# Mutating a minibinder against an FeS cluster biogenesis protein

The target was an FeS cluster biogenesis domain-containing protein, and the binder had 64 residues. Every structure and effect on binding described here came from computational prediction, not measurement.

Target sequence: MQIHFDEGATEKIQPHLGDDKKLLLTFEDGVGPYSQHAMIHMQVQFSLNVVKASDPATDYDTEIDSNLGPILIKGYSQEDLNAHMNVHFNKTLNTLVLSGDGGDIDTNMGFIDFTEANGVRNNPAR

Starting binder: GPPLRIELKVDSDGRYFLVFNRPISEEQVFEIRRERDELERTTGLSIKEIAEVVLEKAKEKYEQ

Predicted starting complex, target first:
Amino acid sequence: MQIHFDEGATEKIQPHLGDDKKLLLTFEDGVGPYSQHAMIHMQVQFSLNVVKASDPATDYDTEIDSNLGPILIKGYSQEDLNAHMNVHFNKTLNTLVLSGDGGDIDTNMGFIDFTEANGVRNNPAR
Amino acid sequence: GPPLRIELKVDSDGRYFLVFNRPISEEQVFEIRRERDELERTTGLSIKEIAEVVLEKAKEKYEQ
């Protein structure tokens, strides 16, 4: 299972990465400290999160490959993912689009860097 | 804090979602998602109809 970030998505995301950080693909199901709690989608929804390497990721028990390095996911969210995926940055809407073998998975995927401004503490159960 | 308020919204791609005026508990998220999943599994309702039913039930249970 792998994700390819296109040039636009890479430009948006890569400045947030580092050796002391990890990249999460969060299935928005309300589980864990990085899921949102002020919005519930009626369809599949994901967000891409940057956290400190030392931050907890208990629910993220599966690793997938990407051109930006390993990504941790909640293993059961693979049901809504594909073997080959892409993240495209839509410049017109300023949105990230997660797509797979069968088409779009999430046309407005979130992106949150939790390492900025005390991360999770400044973004409690959102 | 303020009374909980729940709105049903749709984005430009036709995706439906509930928006809360403040974060709700993880347990409440699970309850609402379980209701959605059960309707999807047990009925032939459209996503719009499911969203409307889930909204009505959530308003009944949590708004007042």

The binder lay edge to edge with the target, Y16, L18, F20 and I24 making backbone hydrogen bonds to target M42, I40, A38 and H37, respectively. Its two helices covered target I40 and M42, and its R15 formed a salt bridge with target D106. This design was the first lead, and each mutant was built on and compared with the current lead.

## 1. L18→M

L18→M, in the binder's second strand, was predicted to weaken binding greatly. Both residues paired with the backbone of target I40 and packed against target M42, so the contacts did not explain the loss. Branched leucine may have fitted better than flexible methionine.

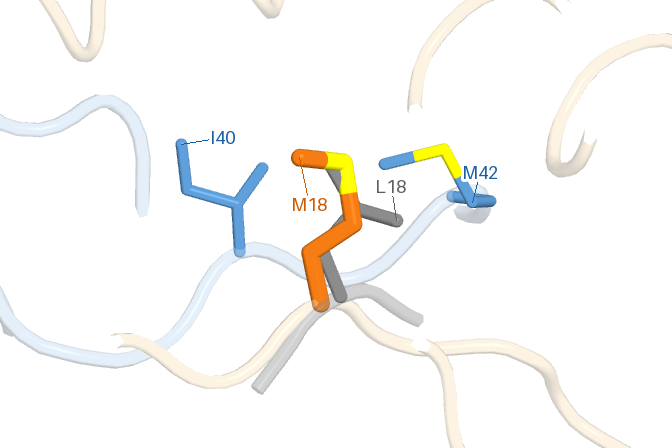
L18→M beside target I40 and M42, with the old side chain gray, the new one orange and target residues blue. Dashes in these pictures mark polar contacts in a single prediction; the text counts only contacts that most of the models share.

## 2. R22→K and E26→A

Combining R22→K in a loop with E26→A in the first helix gave a far poorer predicted binder. R22 had only grazed target H37 and A38, whereas E26 had rested on target G30 and V31 and hydrogen-bonded to the G32 backbone. Alanine's side chain cannot make that bond, but the mutant had no reliable pose, and neither mutation could be singled out.

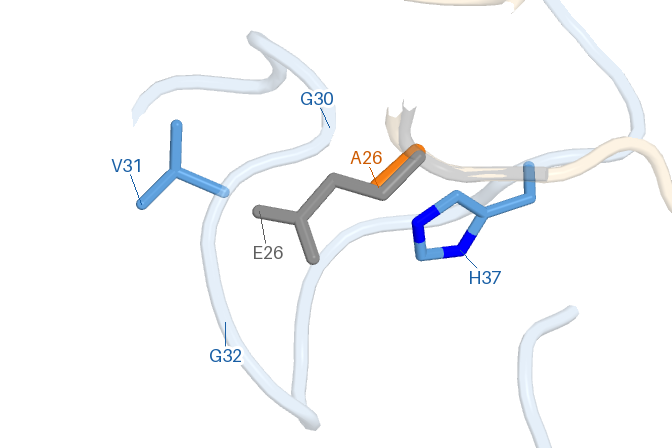
E26→A overlaid on the lead's pose, near target G30, V31, G32 and H37.

## 3. R15→T

R15→T, in the second strand, was predicted to diminish binding sharply. Arginine had touched target Q43, hydrogen-bonded to the target V44 backbone and paired with target D106. Short, neutral threonine cannot form that salt bridge, which may be why the mutant could not be placed with confidence.

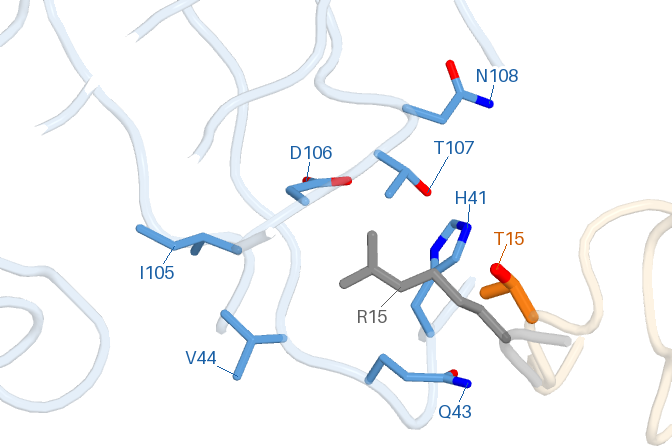
R15→T with target Q43, V44 and D106.

## 4. F20→Q

The strand mutation F20→Q made a much poorer predicted binder. Phenylalanine had packed against target A38 and I40 alongside its backbone hydrogen bond. No dependable pose emerged, and a polar amide was probably a poor replacement for a ring covering nonpolar side chains.

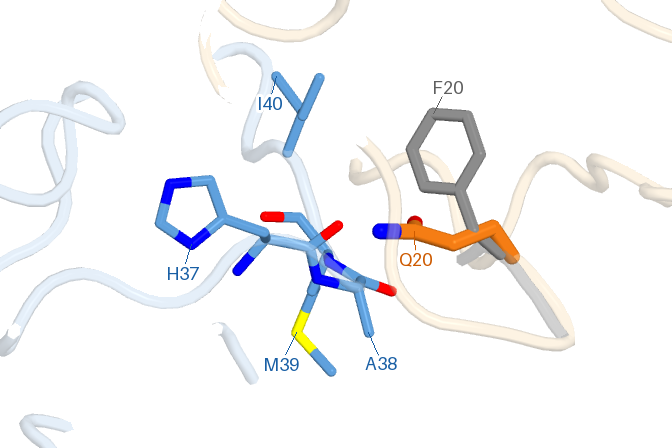
F20→Q overlaid on the lead's pose, beside target A38 and I40.

## 5. R22→M

R22→M was predicted to weaken binding severely. The mutant's pose was uncertain, and the loop arginine's marginal contact with target H37 and A38 offered little explanation for so large an effect.

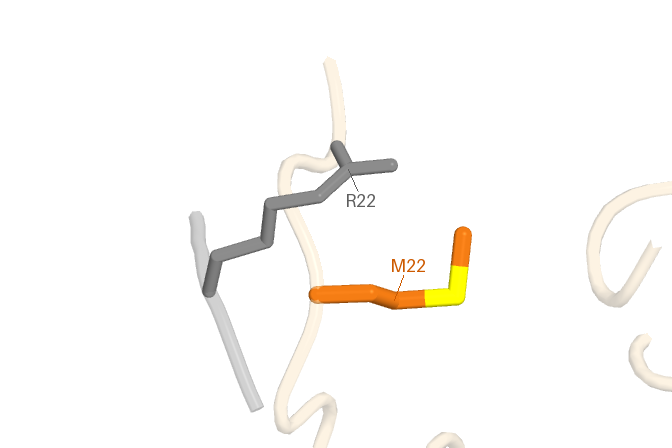
R22→M overlaid on the lead's pose, with no target residue close enough to draw.

## 6. F17→S

F17→S, in the second strand, was predicted to strengthen binding. Phenylalanine had lain against target M39 and H41. Serine kept the M39 contact and hydrogen-bonded to H41, suggesting that the histidine was better served by a small polar partner than by a ring. This mutant became the current lead.

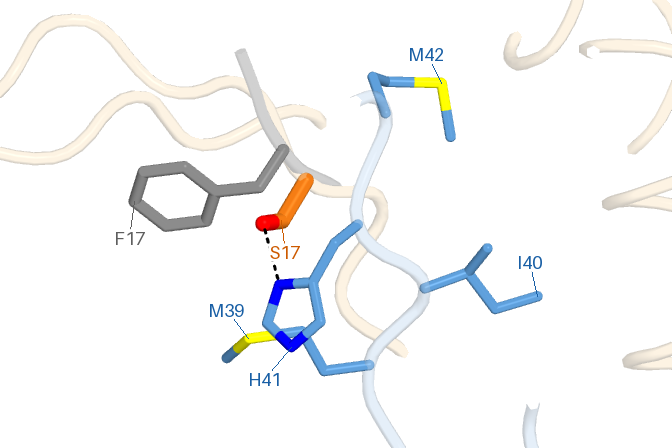
F17→S beside target M39 and H41.

## 7. V29→T and I47→F

V29→T in the first helix, together with I47→F in the second, yielded a better predicted binder. Threonine, similar in shape to valine, stayed on target I40 but lost the contact with target G30. Phenylalanine touched target M42 and Q43, as isoleucine had. Aromatic rings often pack well against methionine, but the gain could not be assigned to either mutation. Both were carried forward.

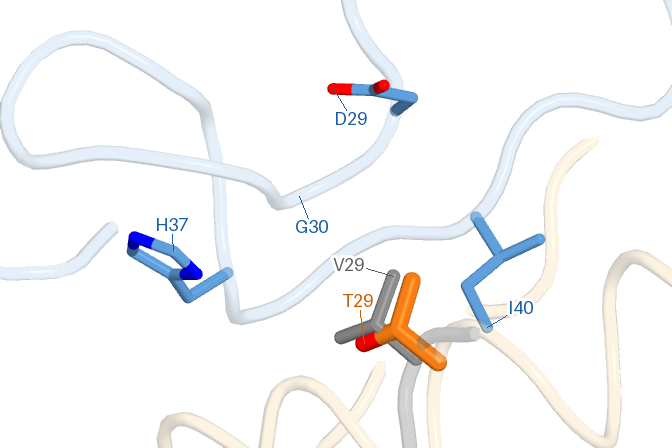
V29→T near target G30, H37 and I40.

## 8. R36→F

R36→F, in the first helix, was predicted to diminish binding. The ring kept arginine's contact with target M42 but lost its hydrogen bond to the target H41 backbone, which binder R33 took up instead. Binder I24 gained contact with target I40, while binder A51 lost touch with M42. The rigid ring may have disturbed the packing around that methionine.

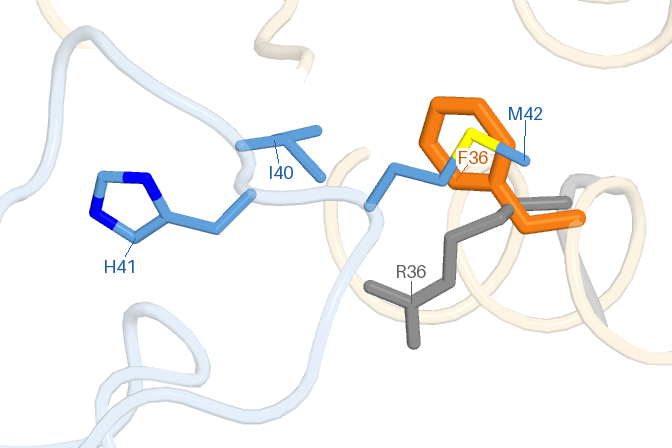
R36→F with target I40, H41 and M42.

## 9. A51→G

A51→G, in the second helix, left predicted binding about the same. Without alanine's methyl group, the position scarcely reached target M42, but binder V54 gained contact there, perhaps compensating. Binder S17 also lost its packing against target M39. The current lead kept alanine.

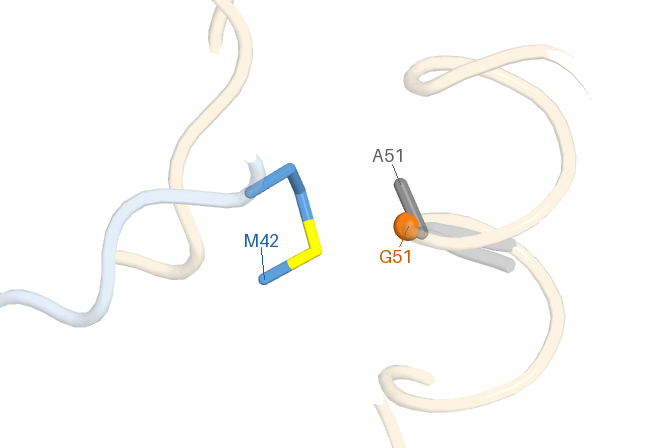
A51→G beside target M42.

## 10. R36→K

R36→K was predicted to boost binding. Like phenylalanine, lysine stayed against target M42 and gave up the hydrogen bond to the target H41 backbone, so that bond appeared dispensable. Binder S17 lost contact with target M39. No new contact explained the gain, though a slim, flexible chain may have fitted more easily beside the methionine. This mutant became the current lead.

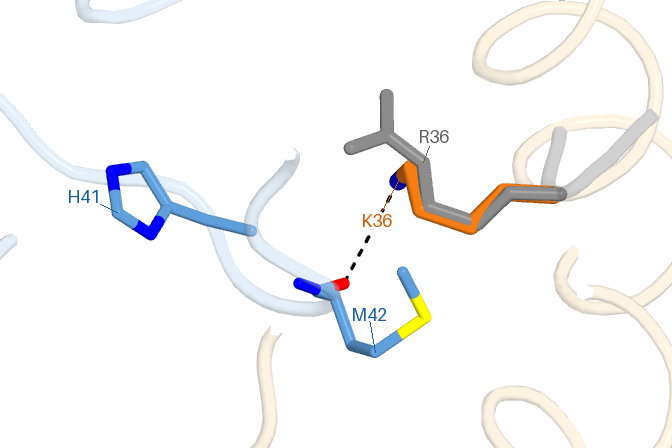
R36→K with target H41 and M42.

## 11. D13→E and E26→H

The mutant carrying D13→E in a loop and E26→H in the first helix was a far poorer predicted binder. Aspartate had only brushed target T107 and N108, and the longer glutamate reached a hydrogen bond with T107. Histidine, however, lost the bond to the target G32 backbone and hardly met target V31. That lost bond was a plausible cause, although the mutations were not tested separately.

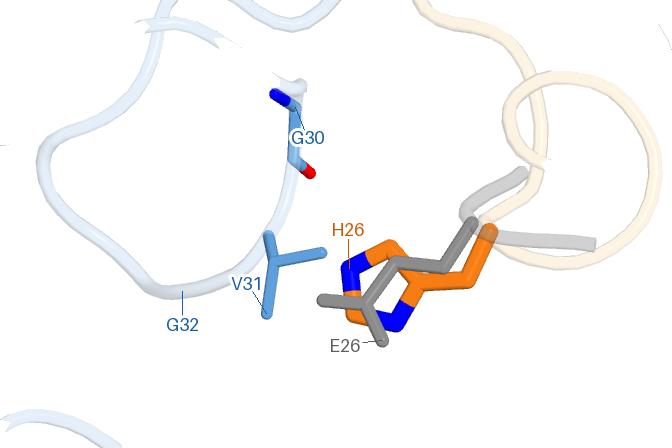
E26→H near target G30, V31 and G32.

## 12. A51→F

A51→F was predicted to weaken binding drastically. Alanine had sat directly against target M42, and the mutant gave no trustworthy pose. There was probably no room for a ring between the helix and the methionine.

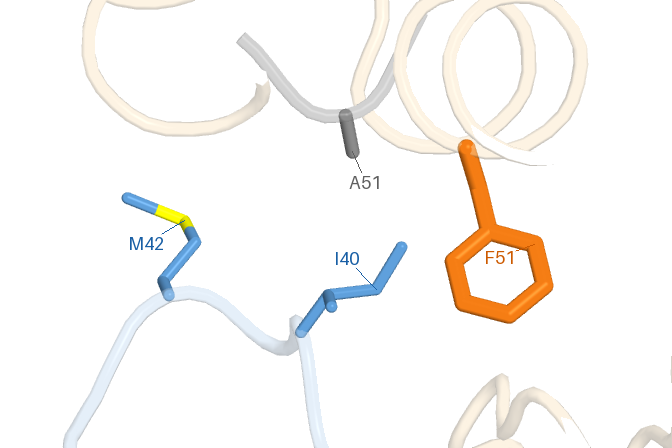
A51→F with target I40 and M42.

## 13. A51→L

A51→L produced a much poorer predicted binder. Its pose was also unresolved. Although leucine is chemically suited to target M42, the series suggested a size limit here: glycine and alanine were tolerated, while leucine and phenylalanine were not.

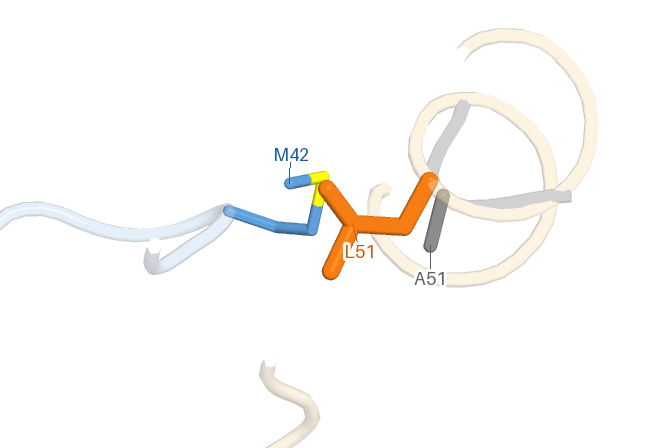
A51→L overlaid on the lead's pose, beside target M42.

## 14. R15→Q and L18→F

The strand mutations R15→Q and L18→F were together predicted to diminish binding greatly. In the current lead, R15 touched target Q43 and Q45 and paired with D106, while L18 bonded to the target I40 backbone. Glutamine removed the charge and phenylalanine added bulk. Either could have been responsible, and the pose was too uncertain to distinguish them.

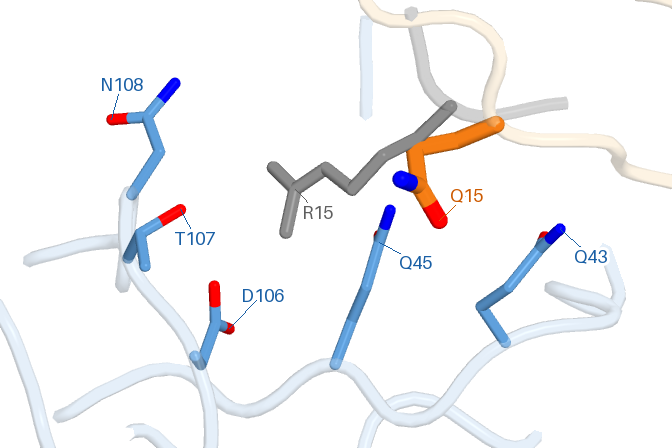
R15→Q with target Q43, Q45 and D106.

## 15. K36→P and A51→F

Pairing K36→P with A51→F gave a far poorer predicted binder. Both original residues had packed against target M42, and the mutant could not be positioned reliably. Proline tends to disrupt helices, but A51→F alone had already caused a large loss, leaving proline's contribution unknown.

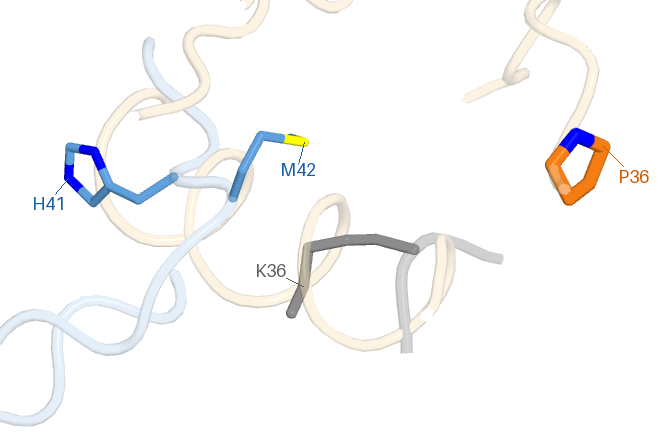
K36→P overlaid on the lead's pose, near target H41 and M42.

## 16. R22→Y

With R22→Y, predicted binding was essentially unchanged. Both side chains only skimmed target A38. A positive charge was thus not required in this lead, and the contacts did not reveal why methionine had fared so badly in the starting design. Arginine was retained.

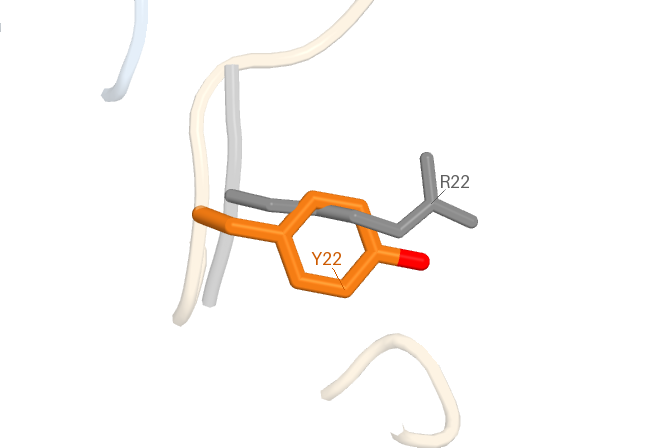
R22→Y, with no target residue close enough to draw.

## 17. R15→G

R15→G was predicted to weaken binding sharply. Glycine removed the side chain that had reached target Q43, Q45 and D106, and no convincing pose remained. Every mutant lacking R15 had suffered heavily, consistent with the salt bridge anchoring this end of the strand.

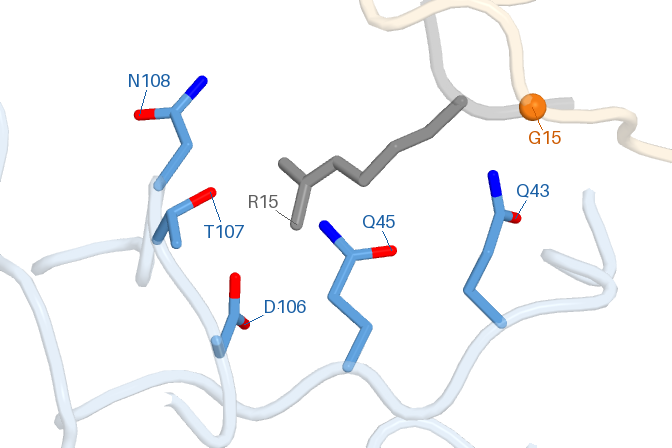
R15→G with target Q43, Q45 and D106.

## The final design

The best design was mutant 10, carrying F17→S, V29→T, R36→K and I47→F. It was a far better predicted binder than the starting design, and its interface was modelled with confidence.

Final binder: GPPLRIELKVDSDGRYSLVFNRPISEEQTFEIRREKDELERTTGLSFKEIAEVVLEKAKEKYEQ

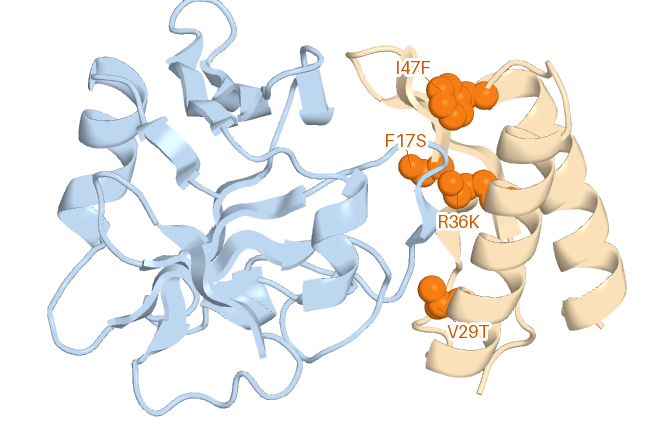
The final complex, with the target pale blue, the binder pale orange and the side chains that differ from the start as orange spheres.

## What the predictions favored

The interface rested on backbone pairing of binder Y16, L18, F20 and I24 with the target edge from H37 to M42. Along it, the predictions favored a long, positive side chain at binder position 15 for target D106, leucine at 18, a small hydrogen-bonding residue at 17 for target H41, and a nonpolar ring at 20 over target A38 and I40.

Around target M42, they favored lysine at binder position 36 and a small residue at 51. Threonine at 29 and phenylalanine at 47 were supported only as a pair. Glutamate at 26, bonded to the target G32 backbone, seemed worth keeping, though it was never changed alone.

The changes to avoid were removing R15, placing glutamine at 20 or methionine at 18 or 22, and crowding target M42 with a ring at 36 or a bulky side chain at 51.